User: The target is the bacterial large ribosomal subunit protein uL23, possibly just one domain of it. Its site combines helix, strand and loop residues, and the binder is an antibody Fv.

Target: MELTHVIKRPLITEKGADLKEKNSVYVFAVDVNANKIEIKRAVEKLFSVTVERVNTVIVAGKQRRLGLRKGLKPDWKKAYVTLKKGTKIQQLEV

Starting Fv: VH: QVQLVQSGAEVKKPGSSVKVSCKASGGYFYYQEHHWVRQAPGQGLEWIGRILLFADEINYNQKFKGRATITADKSTSTAYMELSSLRSEDTAVYYCARLEYYLDSPTWYWGQGTLVTVSS VL: QIQLTQSPSSLSASVGDRVTITCSASSSVSKLYWYQQKPGKAPKAWIYYGTNLQSGVPSRFSGSGSGTDYTLTISSLQPEDFATYYCQQDSSSYSTFGGGTKVEIK

The predicted pose of the binder on its target:
């Protein structure tokens, strides 16, 4: 998969400005077909950082609570990307 | 090698608008910060604003809010800055600047500059 | 908005002199950059994060400081160091430049 198609947008930076010695964790919307290896490689290349681990979850698409609608929103994938201790994605820091 | 190529010099009348382009080569345009800075003759550097498409963020120096519009086209890797209601004090060289990171080290790349002259 | 005050605004010095330029911020900053600019040219990245020399910058240049007070030092001024030097702070939402320091060689 093309690296530029893997990482779609940032979501929430959980503890991005964490205490010294803690790993920074970043959350992204990613391509639903991207695996953990592709996500790690993409983040490392695009942001020039070292990724320690990736955790993913599929988020089911919804449009209404209980009513039927024309077409549901597609499923999407959320990635929790843990960086090597002491590294940050500078353009996402406050 | 030049990585940021800006549009050519322009002469404008007061009250008009100018749109300066900055075509970027190399890197991953969508994921990088694209800044605009100007320098009036004999004066210092003045930050206008920036765009980061990846985070859906555009930020302006308050001085230019309402007059400056920063846009970008991912498909052509081109950033734009438009300044409206031009005055003679807007005469300056307008620079684009790209902020890139390599192994946690930031590098600022600058375009060659675009002279905009506003005269009656 | 963070204000950056550079001092002096200009100076004249001889080849071989030690030159010190300061940049004071109105509140604490961490991403402080220095630039060298020669007449008619775009600024060149010189020092990042207050102390780190960009690739190709001669070792006679150094940066020091943290928080609100930053210094650029040239240990032995050379003819090619005649330029204007700017400091910049950059946050994730805005950026500011100092007013510049013009270094002239006697």
């Amino acid at each position: 998969m093309e690296l530029t198609h893997v990482i779609k947008r940032p979501l929430i930076t959980e503890k991005g400005a964490d205490l010294k010695e803690k790993n920074s964790v970043y959350v992204f919307a990613v391509d639903v077909n991207a695996n953990k290896i592709e996500i790690k490689r993409a983040v490392e290349k695009l942001f020039s950082v070292t990724v320690e681990r990736v955790n993913t979850v599929i988020v089911a698409g919804k449009q209404r609570r209980l009513g039927l609608r024309k077409g549901l929103k597609p499923d999407w994938k959320k990635a929790y990307v843990t960086l090597k201790k002491g590294t940050k994605i500078q353009q996402l820091e406050v | 090698q030049v990585q940021l190529v800006q549009s050519g010099a322009e002469v404008k009348k007061p009250g008009s608008s100018v749109k300066v382009s900055c075509k970027a080569s190399g890197g991953y345009f969508y994921y990088q910060e694209h800044h605009w800075v100007r320098q009036a003759p004999g004066q210092g550097l003045e930050w206008i604003g920036r765009i980061l498409l990846f985070a859906d963020e555009i930020n302006y120096n308050q001085k230019f809010k309402g007059r400056a519009t920063i846009t970008a086209d991912k498909s052509t890797s081109t950033a734009y800055m438009e300044l409206s209601s031009l005055r003679s004090e807007d005469t300056a060289v307008y620079y684009c600047a790209r902020l890139e990171y390599y192994l946690d080290s930031p590098t600022w790349y600058w375009g060659q500059g675009t002279l905009v002259t506003v005269s009656s | 908005q963070i204000q950056l005050t550079q001092s002096p605004s200009s100076l004249s010095a001889s080849v071989g002199d030690r030159v010190t330029i300061t940049c004071s911020a109105s509140s604490s900053v961490s991403k402080l950059y220095w630039y060298q600019q020669k007449p008619g040219k775009a600024p060149k990245a010189w020092i990042y994060y207050g102390t780190n020399l960009q690739s190709g910058v001669p070792s006679r240049f150094s940066g020091s400081g943290s928080g609100t007070d930053y210094t650029l030092t040239i240990s032995s001024l050379q003819p090619e160091d005649f330029a204007t030097y700017y400091c910049q702070q950059d946050s994730s939402s805005y950026s500011t430049f100092g007013g510049g320091t013009k270094v002239e060689i006697k």

How should I read the steps?

Advisor: Every structure and binding effect here, however plausible, is a prediction rather than a measurement. H: and L: mark the binder's heavy and light chains, each numbered sequentially; unprefixed residues are the target's. Each step is made on, and compared with, the baseline, the best design so far.

User: What happens with isoleucine in place of H:Tyr31, glycine in place of H:Leu52, and phenylalanine in place of both H:Tyr101 and L:Tyr49?

Advisor: Predicted binding is far weaker, and no reliable pose emerges. In the baseline, H:Tyr31 hydrogen-bonds to the backbones of Thr4 and Ile7 and nestles against them, Leu46 and Phe47. Isoleucine lacks its ring and hydroxyl, a plausible cause, though the other replacements may contribute.

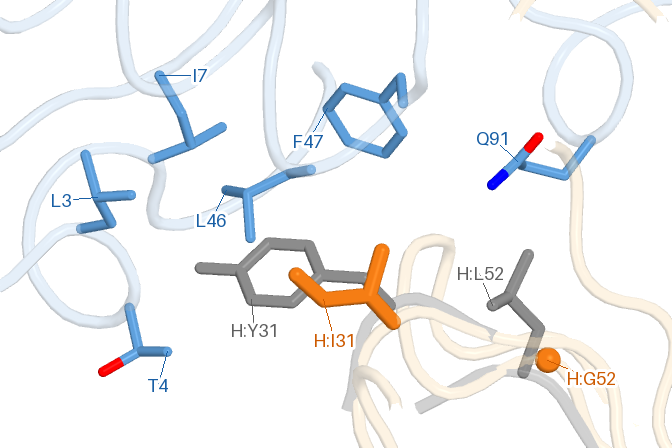
Isoleucine in place of H:Tyr31 and glycine in place of H:Leu52, overlaid on the baseline pose near Thr4, Ile7 and Gln91, with old side chains gray, new ones orange and target residues blue. These views use one predicted model apiece and draw its polar contacts as dashes; the text goes by what most predictions agree on, which may be fewer bonds.

User: And lysine in place of L:Ser30?

Advisor: The predicted effect is positive, and this becomes the baseline. Neither residue holds a steady target contact. Elsewhere, H:Tyr28 gains packing against Lys45, but the contacts do not show how the lysine helps.

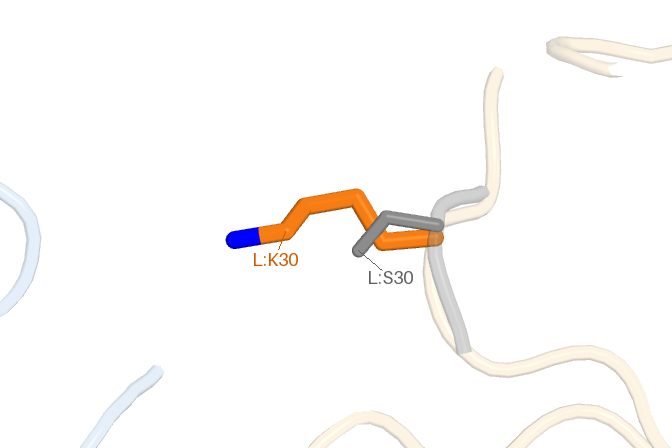
Lysine in place of L:Ser30, with no target residue close enough to draw.

User: What about arginine in place of L:Lys31?

Advisor: It is predicted to be deleterious. Lysine hydrogen-bonds to Gln90, whereas arginine only grazes Gln90 and Glu93. The charge is unchanged, so the broader guanidinium group probably fits less well.

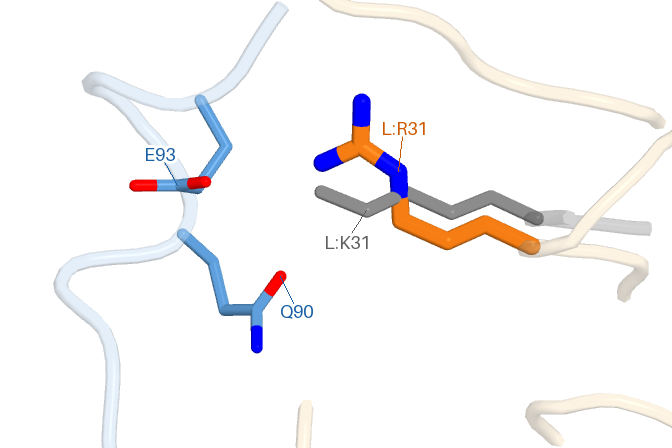
Arginine in place of L:Lys31, beside Gln90 and Glu93.

User: How about tryptophan in place of H:Phe54, arginine in place of H:Ala55, leucine in place of L:Ser91 and aspartate in place of L:Ser92?

Advisor: Together they are predicted to destabilize the complex, and the pose changes. Tryptophan keeps phenylalanine's contacts with Ile7 through Pro10 and Phe47, but trades Phe28 and Leu92 for Leu46. Arginine bonds to the Ile7 backbone and meets Leu46, while leucine finds no lasting partner. Aspartate loses serine's hydrogen bond to the Glu93 backbone and its contact with Val94. Extra bulk, or an acid near Glu93, may displace the binder.

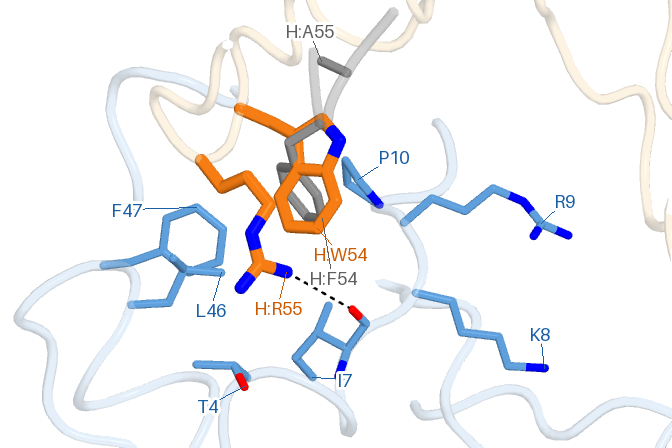
Tryptophan in place of H:Phe54 and arginine in place of H:Ala55, near Ile7 through Pro10, Leu46 and Phe47.

User: And phenylalanine in place of L:Tyr49, with isoleucine in place of L:Ser92?

Advisor: Predicted binding is weaker. Either ring merely brushes Gln90. Isoleucine still rests on Val94, but the Glu93 backbone bond disappears, as does the bond from L:Lys31 to Gln90. A branched, nonpolar side chain may disturb this polar edge.

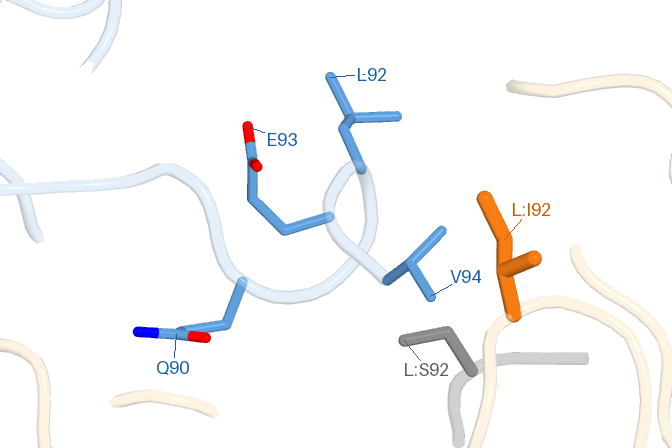
Isoleucine in place of L:Ser92, near Gln90, Glu93 and Val94.

User: What about alanine in place of H:Tyr31 and aspartate in place of H:Glu57?

Advisor: The predicted effect is strongly negative, with no dependable pose. Alanine cannot supply tyrosine's packing or side-chain hydrogen bonds, and the shorter aspartate may miss glutamate's salt bridge to Lys15. Either could matter.

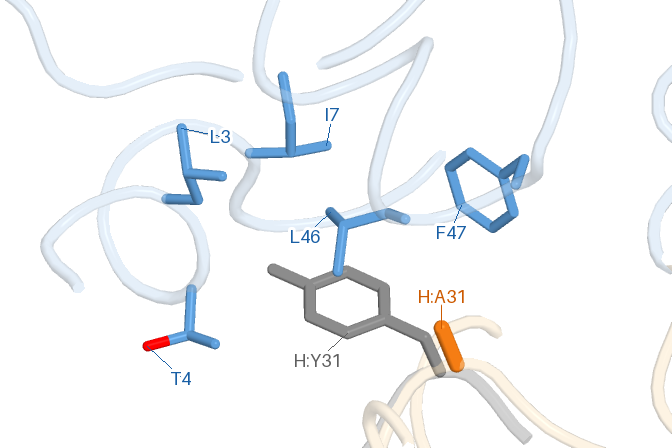
Alanine in place of H:Tyr31, near Thr4, Ile7, Leu46 and Phe47.

User: And phenylalanine in place of H:Tyr31?

Advisor: Predicted binding is weaker. The ring keeps its packing partners, but the bonds to the Thr4 and Ile7 backbones vanish, along with the one from L:Ser92 to Glu93. Only the hydroxyl is removed, which suggests that it anchors the ring to the target's main chain.

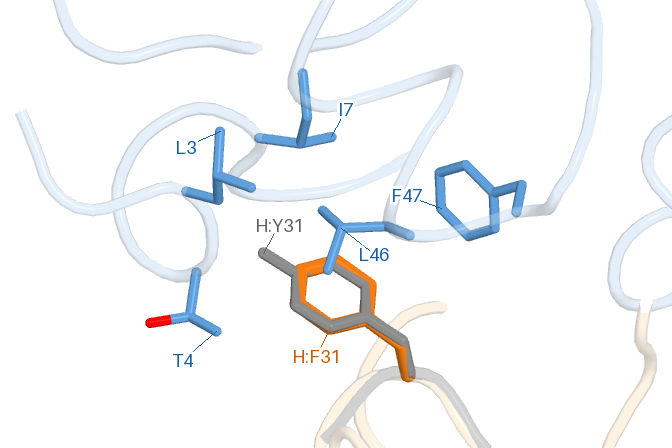
Phenylalanine in place of H:Tyr31, among Thr4, Ile7, Leu46 and Phe47.

User: What follows from phenylalanine in place of H:Tyr28, leucine in place of L:Lys31, arginine in place of L:Tyr49 and lysine in place of L:Ser92?

Advisor: The set is predicted to be highly deleterious, leaving the binder's placement uncertain. Leucine cannot reproduce lysine's hydrogen bond to Gln90, and a long lysine may not fit where serine meets Glu93 and Val94. The individual effects cannot be separated.

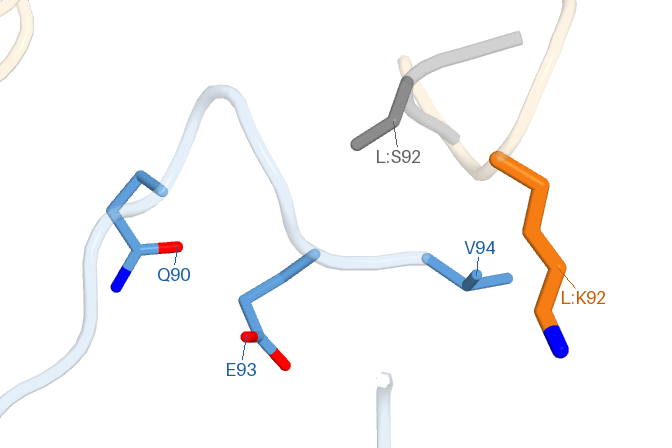
Lysine in place of L:Ser92, overlaid on the baseline pose near Gln90, Glu93 and Val94.

User: And leucine in place of H:Ala55, with arginine in place of L:Lys31?

Advisor: Predicted binding is much weaker, without a trustworthy pose. Arginine alone costs less, so leucine probably adds harm. Alanine lies just within reach of Pro10 and Leu92, where a larger side chain might crowd the interface.

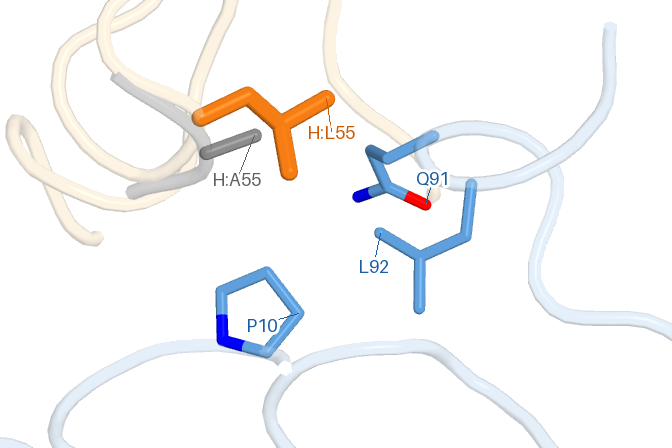
Leucine in place of H:Ala55, near Pro10, Gln91 and Leu92.

User: How about glutamine in place of H:Tyr28, with asparagine in place of each of H:Leu52, H:Tyr101 and L:Lys31?

Advisor: These are predicted to destabilize the complex greatly, and no clear pose remains. In the baseline, H:Tyr28 lies against Thr4, Lys45 and Leu46, and H:Tyr101 against Gln90 and Gln91. Smaller amides probably cover these surfaces poorly, and asparagine may fall short of lysine's partner, Gln90.

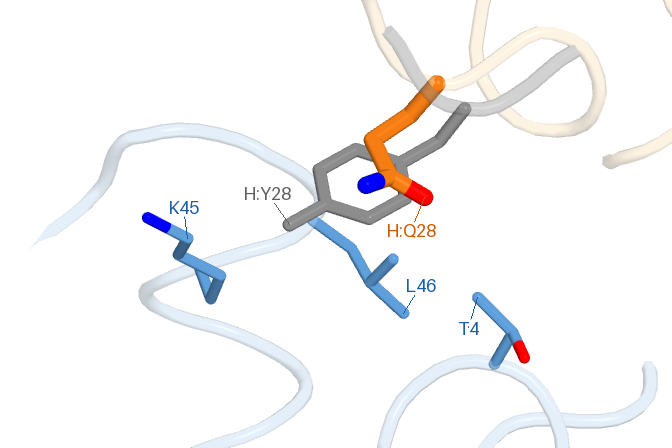
Glutamine in place of H:Tyr28, overlaid on the baseline pose near Thr4, Lys45 and Leu46.

User: What about tryptophan in place of H:Tyr28, phenylalanine in place of H:Tyr101, and aspartate in place of both L:Ser91 and L:Ser92?

Advisor: The predicted effect is strongly negative. With no reliable pose, explanations are tentative: tryptophan may be too large beside Thr4 and Leu46, or the paired acids may repel Glu93.

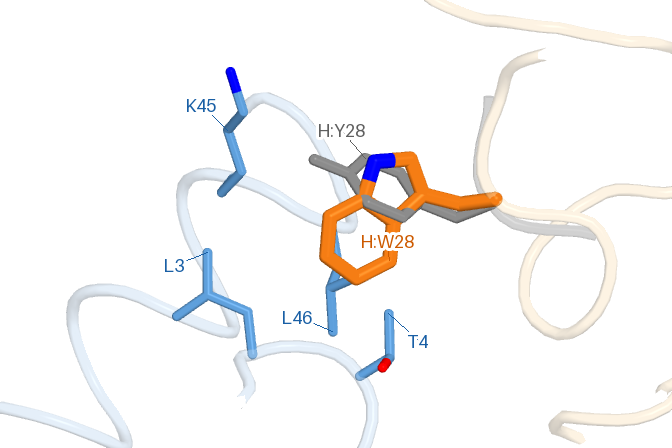
Tryptophan in place of H:Tyr28, overlaid on the baseline pose near Thr4, Lys45 and Leu46.

User: And serine in place of L:Lys31, with threonine in place of L:Ser92?

Advisor: Predicted binding is far weaker, and the pose is unresolved. Both original residues form hydrogen bonds near the target's C-terminus. Serine may be too short to reach Gln90, while threonine's extra methyl may hinder the approach to Glu93.

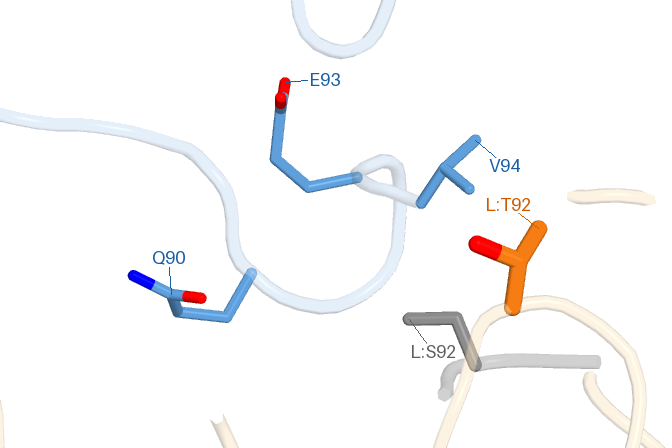
Threonine in place of L:Ser92, overlaid on the baseline pose near Gln90, Glu93 and Val94.

User: What happens with proline in place of H:Glu33 and alanine in place of H:Pro106?

Advisor: The pair is predicted to be beneficial, and both join the baseline. Like glutamate, H:Pro33 only skims Gln91, and neither residue at H:106 steadily touches the target. However, H:Gln32 gains a hydrogen bond to Gln91, so the benefit may come indirectly through loop shape.

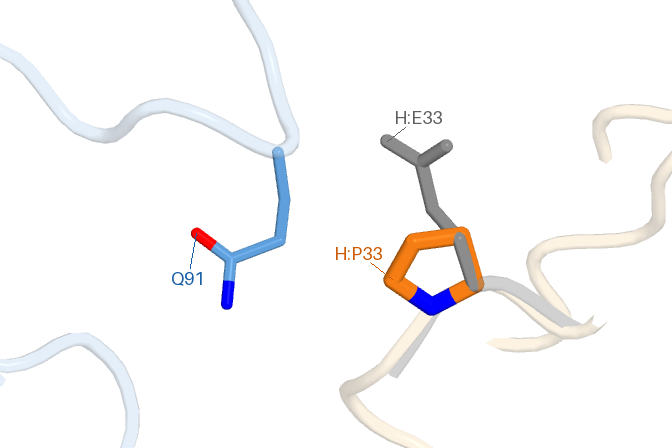
Proline in place of H:Glu33, beside Gln91.

User: How about leucine in place of H:Tyr101, asparagine in place of H:Leu103, and histidine in place of both H:Tyr102 and L:Lys31?

Advisor: This is predicted to be roughly neutral, so the baseline stays. Leucine keeps the main-chain hydrogen bond to Ser48 and the packing against Gln90, though not Gln91. H:His102 and H:Asn103 remain marginal contacts of Ser48. L:His31 leans on Gln90 without lysine's hydrogen bond, but L:Tyr49 gains one to Gln90, perhaps compensating.

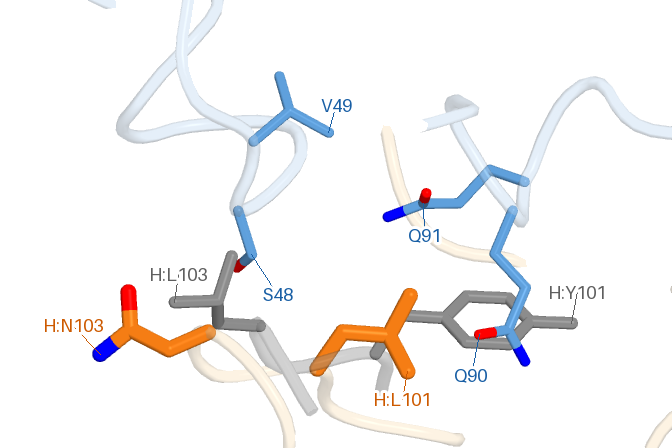
Leucine in place of H:Tyr101 and asparagine in place of H:Leu103, near Ser48, Val49, Gln90 and Gln91.

User: And aspartate in place of H:Tyr28?

Advisor: Predicted binding is far weaker, with no credible pose. This lone replacement swaps a ring covering Thr4, Lys45 and Leu46 for a short acid. The patch apparently needs broad packing more than a charge partner for Lys45.

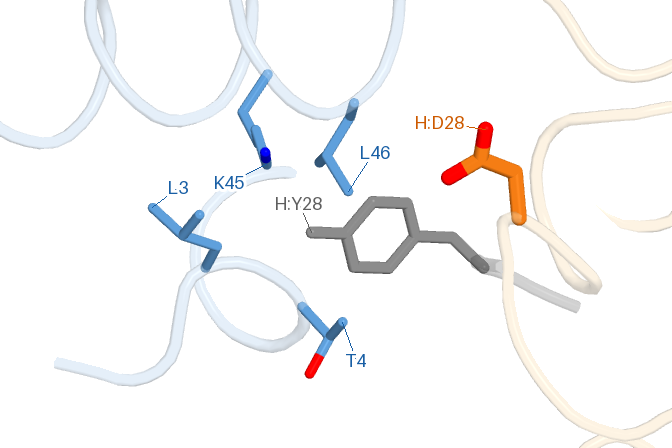
Aspartate in place of H:Tyr28, overlaid on the baseline pose near Thr4, Lys45 and Leu46.

User: What about phenylalanine in place of both H:Tyr30 and H:Leu52, arginine in place of H:Gln32 and proline in place of H:Leu99?

Advisor: They are predicted to stabilize the complex, and all enter the baseline. H:Phe52 presses against Gln91 and Leu92, where leucine only grazes Gln91. H:Arg32 exchanges glutamine's bond to Gln91 for one to the Leu46 backbone. H:Phe30 loses tyrosine's bond to the Lys8 backbone, and H:99 still lacks a stable contact. The added packing may outweigh that loss, but no single replacement can take the credit.

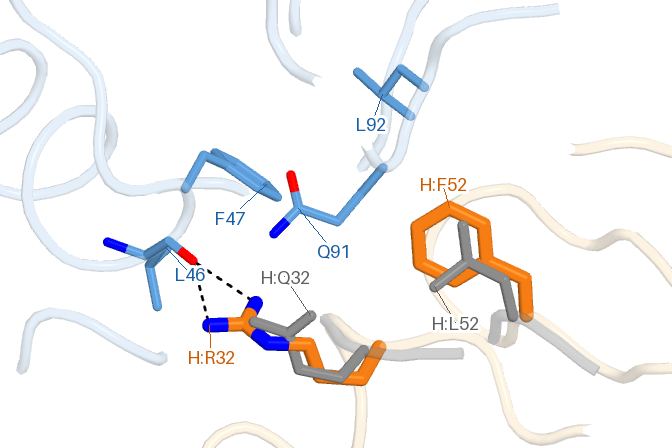
Arginine in place of H:Gln32 and phenylalanine in place of H:Leu52, near Leu46, Phe47, Gln91 and Leu92.

User: Which design is best overall?

Advisor: The current baseline: VH: QVQLVQSGAEVKKPGSSVKVSCKASGGYFFYRPHHWVRQAPGQGLEWIGRIFLFADEINYNQKFKGRATITADKSTSTAYMELSSLRSEDTAVYYCARPEYYLDSATWYWGQGTLVTVSS VL: QIQLTQSPSSLSASVGDRVTITCSASSSVKKLYWYQQKPGKAPKAWIYYGTNLQSGVPSRFSGSGSGTDYTLTISSLQPEDFATYYCQQDSSSYSTFGGGTKVEIK

It carries L:Lys30, H:Phe30, H:Arg32, H:Pro33, H:Phe52, H:Pro99 and H:Ala106. Predicted binding is far stronger than at the start, and the interface is modelled with confidence, although L:Lys30 sits near the like-charged Lys88.

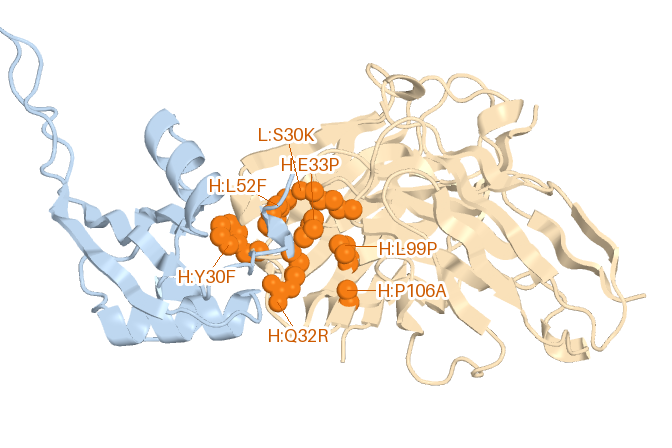
The final complex, with the target pale blue, the binder pale orange and side chains that differ from the start as orange spheres.

User: What does this target want from a binder?

Advisor: The predictions favor aromatic packing combined with hydrogen bonds to the target's backbone. H:Tyr31 supplies both at Thr4 and Ile7, H:Tyr28 covers Thr4 and Leu46, and H:Phe54 spans Ile7 through Pro10, Phe28, Phe47 and Leu92. H:Phe52 and H:Arg32 extend the pattern, though they are only assessed within a group. H:101 bonds to Ser48 through its main chain and appears to tolerate leucine.

On the light chain, the predictions favor a hydrogen-bond partner for Gln90, usually L:Lys31, and a small serine at L:92 beside Glu93. They argue against removing the H:Tyr31 hydroxyl, aspartate at H:28 and arginine at L:31. Less certainly, they disfavor extra bulk at H:55 and larger or charged side chains at L:92.